The target is an anti-sigma factor antagonist from Amycolatopsis.

Target sequence: MKISRQPHPALRLRTAWPAPHAVLITARGDLDTATAADLATLLSDRLWAAPERLVVDLSEVDFLGVAGVRVLLHAALQAEQKGTALLVVTGRSPFVRRALRVTGADQRVTVADRRPEPATA

Starting minibinder: PPPIFRTRREIDESLLEAMPELRELARRGGTREEAEAILRRYLHPDYPLYREHVDETIALWEELRAA

The two are predicted to dock like this:
């Protein structure tokens, strides 16, 4: 059961199913020691279903700390075990991209600047 | 030396700044004690949540060096 969102939540997560066997999780706000567990729980739950693809879109994340990086690394391990293609989208967030680079997580997790668009109107 | 009283964001940013040194230490086969010595240059030991943040960063460091 999710905690009700605050007027200015530190982290907001959404799940969508853009295609069969594909899951999209979008995050907005901060991924730090206080909030990373929420993302960890959501990723673990989605990965148990073993989708073919899981996209984690961090393009609206304002801060990614060590705790958030660990969540992504653990998700990548679970995805490998489940046969899921995990993709982390950074968008143009320089802090998210820097955090992944300085920790070396970009060598362990597949990263892209933008999500694959199924269609544009 | 880093200030004792810092925002959560500033502390997390300092821990990220330490990661290149920690990764270099991992390549040389360094110890957990050496990793914490590095982190003390980025986070003041009198900061109230020092142990919690350092332990999390060391856990990341160990996960990155394993394998």
């Amino acid at each position: 059961m999710k905690i009700s969102r605050q007027p200015h939540p530190a982290l907001r997560l959404r799940t969508a199913w853009p295609a069969p066997h594909a899951v999209l999780i979008t995050a907005r706000g901060d991924l730090d020691t206080a909030t990373a567990a929420d993302l960890a729980t959501l990723l673990s739950d989605r990965l148990w279903a073993a989708p073919e693809r899981l996209v984690v879109d961090l393009s609206e994340v304002d801060f990614l700390g060590v705790a958030g990086v660990r969540v992504l690394l653990h998700a990548a391990l679970q995805a490998e075990q489940k046969g899921t293609a995990l993709l982390v989208v950074t968008g143009r967030s320089p802090f998210v991209r820097r955090a992944l680079r300085v920790t070396g997580a970009d060598q362990r997790v597949t990263v892209a600047d933008r999500r694959p668009e199924p269609a544009t109107a | 030396p880093p200030p004792i009283f810092r925002t959560r964001r500033e502390i997390d940013e300092s821990l990220l700044e330490a990661m290149p040194e920690l990764r270099e230490l991992a390549r040389r086969g360094g110890t957990r004690e050496e990793a914490e010595a590095i982190l003390r240059r980025y986070l003041h030991p009198d900061y109230p949540l020092y142990r919690e943040h350092v332990d999390e960063t060391i856990a990341l460091w160990e996960e990155l060096r394993a394998a």

Every structure and every effect on binding described here is computed rather than measured.

## Variant 1

Binder Arg9 forms a salt bridge with target Asp30 and rests on Phe63; Met19 meets target Thr103, and Thr57 grazes target Val66. Which way do Arg9 to Val, Met19 to Phe and Thr57 to Phe shift affinity?

Result: Sharply downward, by prediction. The variant cannot be placed reliably, so no contacts explain the drop. The starting design remains the parent sequence, the best so far.

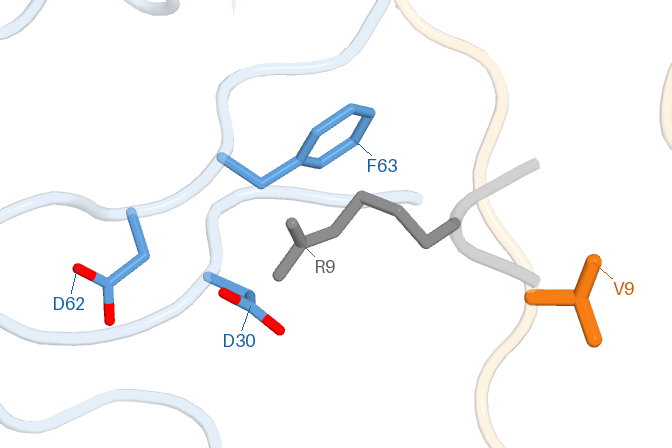
Arg9 to Val, overlaid on the parent's pose near target Asp30 and Phe63, with the old side chain gray, the new orange and target residues blue. Dashes in these pictures mark polar contacts in a single prediction; some don't hold up in repeat predictions, and the text doesn't count them.

## Variant 2

Binder Glu17 grazes target Arg98, Tyr47 has no lasting contact, and Glu63 engages target Arg70 and His74. Do Glu17 to Asp, Tyr47 to Ser and Glu63 to Asp make a stronger binder?

Result: Yes, predicted stronger, and this becomes the parent sequence. Asp17 forms a salt bridge with target Arg98, while Asp63 keeps both partners. No substitution can be credited alone.

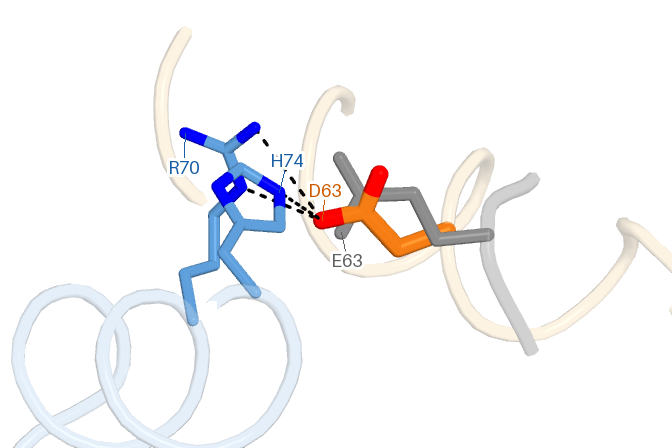
Glu63 to Asp beside target Arg70 and His74.

## Variant 3

Binder Leu16 lies against target Val66, Ala99 and Val102; Asp63 holds target Arg70 and His74; Leu64's backbone hydrogen-bonds to target Arg108. Do Leu16 to His, Asp63 to Gly and Leu64 to Ile enhance binding?

Result: No, predicted binding falls greatly. His16 hydrogen-bonds to the backbone of target Leu64, but binder positions 63 and 64 lose their bonds. Those losses, or a polar ring amid nonpolar residues, may be responsible.

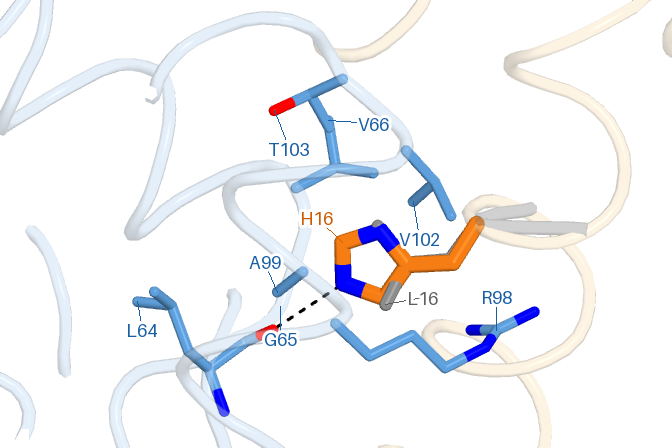
Leu16 to His near target Leu64, Val66, Ala99 and Val102.

## Variant 4

Say we change binder Asp63 to Glu, lengthening the acid that meets target Arg70 and His74. Gain, loss or no real change?

Result: No real change is predicted, so Asp63 stays. Both acids make the same salt bridge and hydrogen bond, suggesting either length serves.

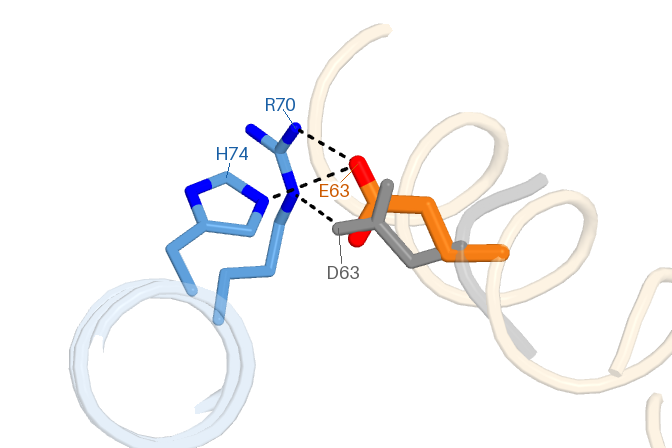
Asp63 to Glu beside target Arg70 and His74.

## Variant 5

Binder Arg9 pairs with target Asp30, while Glu56 and Asp63 both pair with target Arg70. Could Arg9 to Ala, Glu56 to Pro and Asp63 to Pro cost the binder some grip?

Result: Yes, the modelled grip loosens greatly. All three salt bridges vanish, and proline, lacking a backbone hydrogen-bond donor, probably destabilizes the binder's third helix.

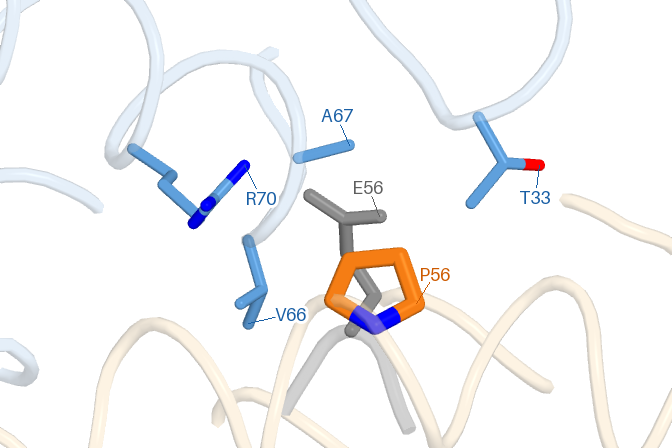
Glu56 to Pro near target Ala67 and Arg70.

## Variant 6

Arg8, in the binder's first helix, leans on target Ala34. Which way does Arg8 to Ala shift affinity?

Result: Downward; predicted affinity drops. Alanine makes no lasting contact, probably because it is too short to reach.

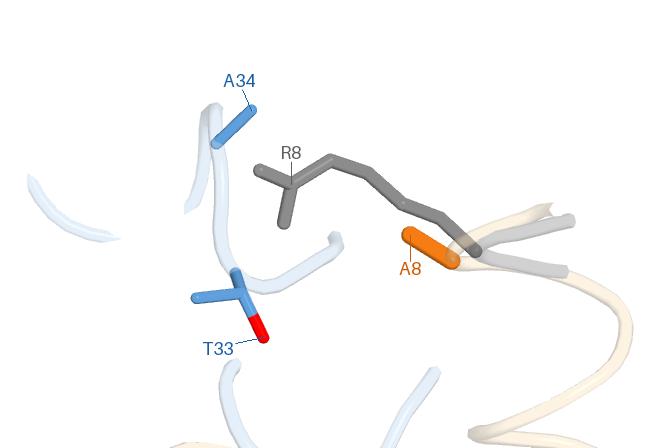
Arg8 to Ala near target Thr33 and Ala34.

## Variant 7

Binder Met19 touches target Val102 and Thr103, Arg23 hydrogen-bonds to the target backbone at Arg101 and Val102, and His53 meets target Thr33. Do Met19 to Phe, Arg23 to Val and His53 to Met give a stronger binder?

Result: Yes, stronger by prediction, and all three carry forward. Phe19 keeps methionine's partners, while Val23 and Met53 only skim the target. Binder Asp12 gains a hydrogen bond to target Val66's backbone and no longer crowds the like-charged target Asp32, so the benefit may be partly indirect.

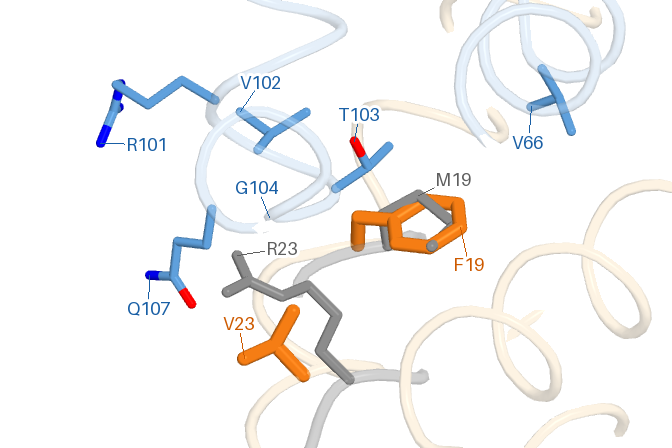
Arg23 to Val and Met19 to Phe near target Arg101, Val102 and Thr103.

## Variant 8

Binder Glu56 touches target Ala67 and forms a salt bridge with target Arg70. Does Glu56 to Leu enhance binding?

Result: Yes, it enhances predicted binding and joins the parent sequence. Leu56 settles against target Val66 and Ala67. Covering this nonpolar patch is probably worth more than the salt bridge, especially as binder Asp63 still pairs with the arginine.

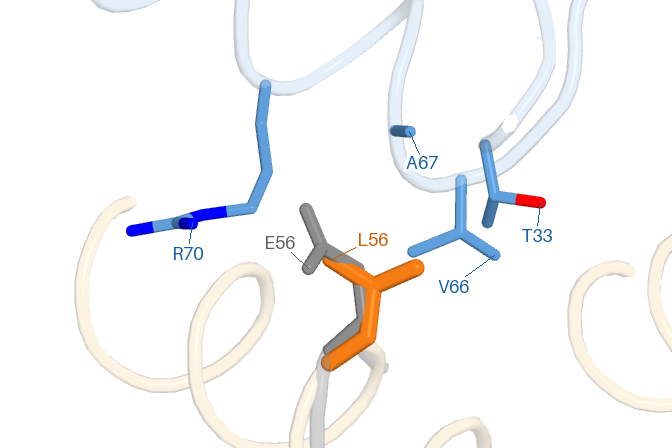
Glu56 to Leu near target Val66, Ala67 and Arg70.

## Variant 9

Binder Asp17 pairs with target Arg98. Suppose we change Asp17 to Glu: gain, loss or no real change?

Result: No real change is expected, and Asp17 stays. The salt bridge survives, suggesting that either acid suffices in this parent sequence.

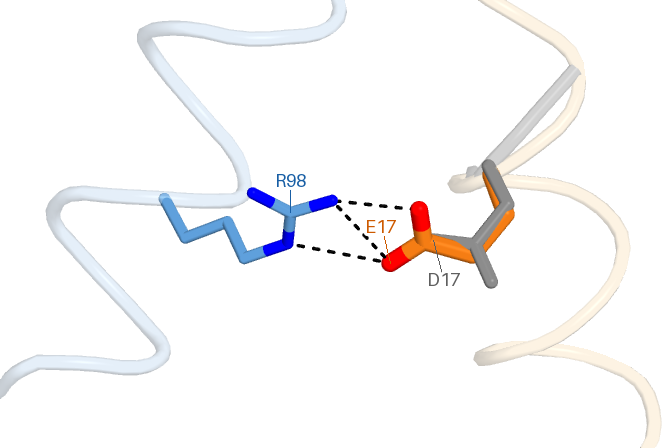
Asp17 to Glu beside target Arg98.

## Variant 10

Glu52, in the binder's third helix, only brushes target Thr33. Could Glu52 to Ile cost some grip?

Result: Yes, the predicted grip loosens. Ile52 has no lasting target contact, but so small a change in contacts does not explain the loss.

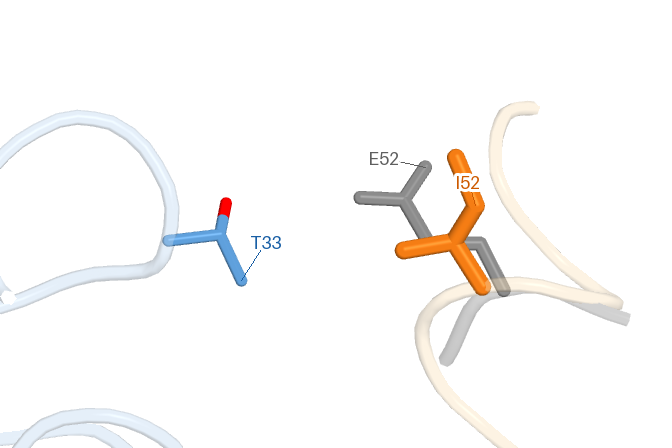
Glu52 to Ile near target Thr33.

## Variant 11

Binder Phe19 touches target Thr103, Thr57 grazes target Val66, and Leu64 meets target Leu73, Thr103, Ala105 and Arg108. Which way do Phe19 to Ile, Thr57 to Leu and Leu64 to Ser move affinity?

Result: Steeply downward, by prediction. Ile19 and Leu57 both reach target Val66, but Ser64 loses contact and the binder shifts position. Losing leucine's nonpolar bulk at 64 plausibly contributes.

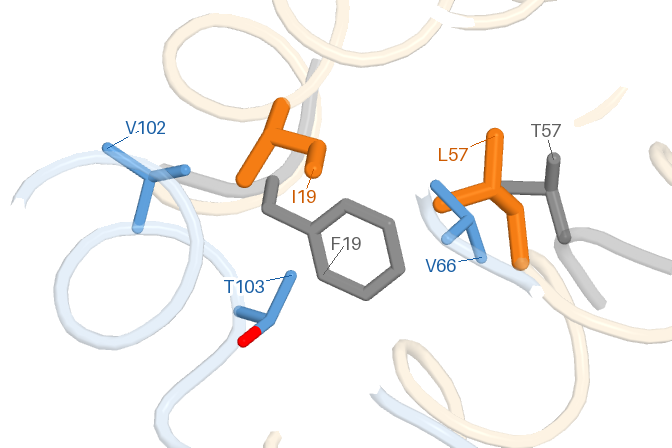
Phe19 to Ile and Thr57 to Leu near target Val66 and Thr103.

## Variant 12

Binder Glu13 lies against target Phe63 and Phe95, Val23 skims target Val102 and Thr103, and Ala59 meets target Arg70. Do Glu13 to Ser, Val23 to Trp and Ala59 to Trp yield a stronger binder?

Result: No, predicted weaker. Trp23 hydrogen-bonds to target Thr103's backbone and Trp59 still meets the arginine, but Ser13 scarcely reaches the two phenylalanines, which may outweigh the new bond.

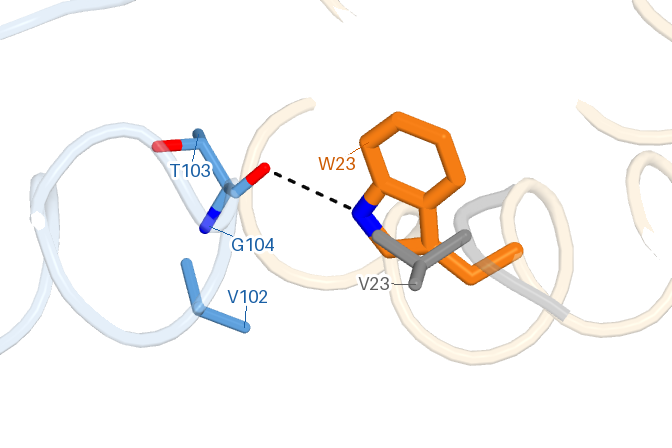
Val23 to Trp near target Val102 and Thr103.

## Variant 13

Binder Asp12 touches target Phe63 and Gly65 and bonds to Val66's backbone; Asp17 pairs with target Arg98; Phe19 meets target Thr103. Do Asp12 to Arg, Asp17 to Glu and Phe19 to Met enhance binding?

Result: No, computed binding is greatly reduced. Arg12 pairs with target Asp30 and Asp32 but forfeits the backbone bond, and binder Arg9 loses its salt bridge. Since Glu17 alone is neutral, Arg12 or Met19 is the likelier cause.

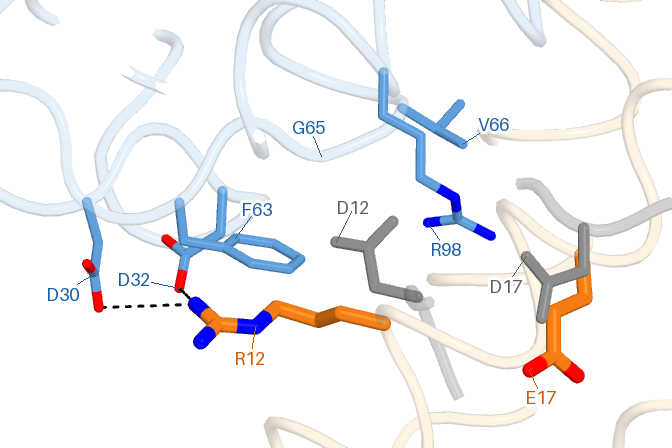
Asp12 to Arg and Asp17 to Glu near target Asp30, Asp32, Val66 and Arg98.

## Variant 14

Binder Pro20 and Val23 brush target Val102, and Ala59 rests on target Arg70. Say we introduce Pro20 to Glu, Val23 to Ala and Ala59 to Glu. Gain, loss or no real change?

Result: A predicted loss. Glu59 adds a salt bridge to target Arg70, Glu20 stays marginal and Ala23 loses contact. These contacts leave the cause unclear.

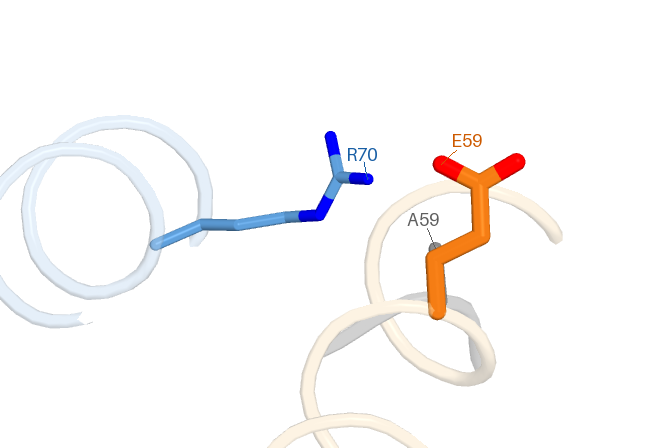
Ala59 to Glu beside target Arg70.

## Variant 15

Binder Phe19 sits against target Thr103. Could Phe19 to Trp cost some grip?

Result: Yes, the modelled grip loosens. Trp19 also reaches target Val102, but binder Leu16 trades target Val66 for Ala99. The larger ring may disturb the neighboring fit.

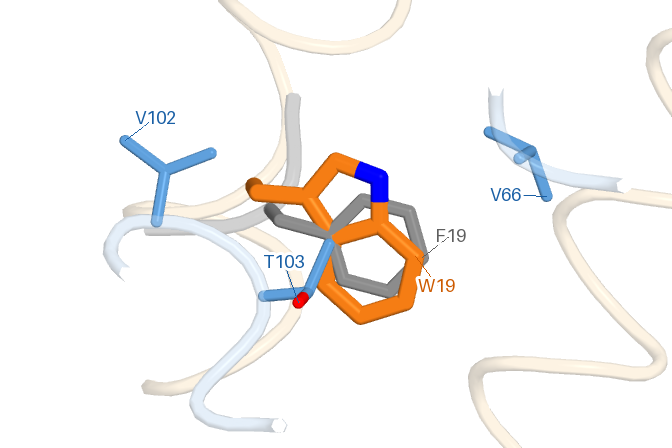
Phe19 to Trp near target Val66, Val102 and Thr103.

## Variant 16

Binder Leu16 rests on target Val66. Which way does Leu16 to Tyr shift affinity?

Result: Downward; affinity is expected to drop. Tyr16 touches more of the target and hydrogen-bonds to its backbone at Leu64, Gly65 and Val66. Crowding, or burying a polar group, may cost more than these contacts repay.

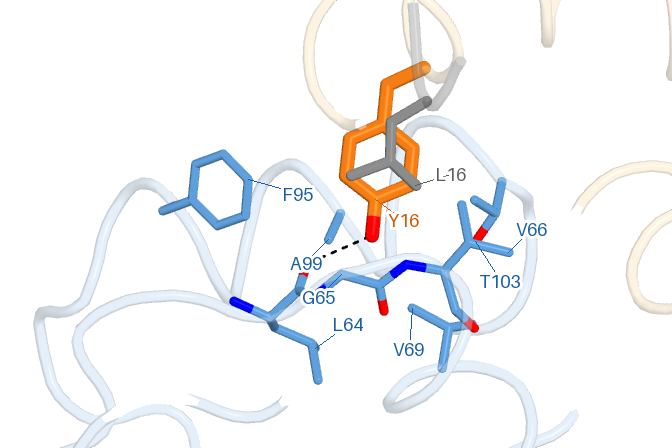
Leu16 to Tyr near target Leu64, Gly65, Val66 and Phe95.

## What the target wants

The best design is variant 8, which also carries the substitutions of variants 2 and 7 and is predicted to bind far better than the start.

Final sequence: PPPIFRTRREIDESLLDAFPELVELARRGGTREEAEAILRRYLHPDSPLYREMVDLTIALWEDLRAA

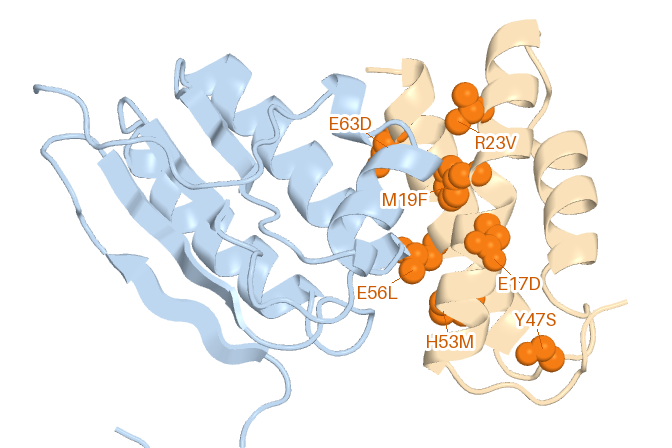
The final complex, with the target pale blue, the binder pale orange and side chains that differ from the start as orange spheres.

The predictions favor a nonpolar center: binder Leu16, Leu56 and Leu60 around target Val66, Phe19 on target Thr103, and Leu64 against target Leu73, Thr103 and Ala105. Around it, they favor keeping binder Arg8 near target Thr33, Arg9 at target Asp30, Asp12 at target Val66's backbone, and Glu13 against target Phe63 and Phe95. Either acid suits binder position 17, facing target Arg98, and position 63, facing target Arg70 and His74. Several of these preferences rest on combined substitutions, and Leu60 rests on modelled contacts alone.

The predictions disfavor polar rings at binder position 16, tryptophan at 19, alanine at 8, isoleucine at 52 and, less certainly, arginine at 12 or proline in the third helix. Overall, they favor well-fitted nonpolar side chains at the center over added bulk or extra polar bonds.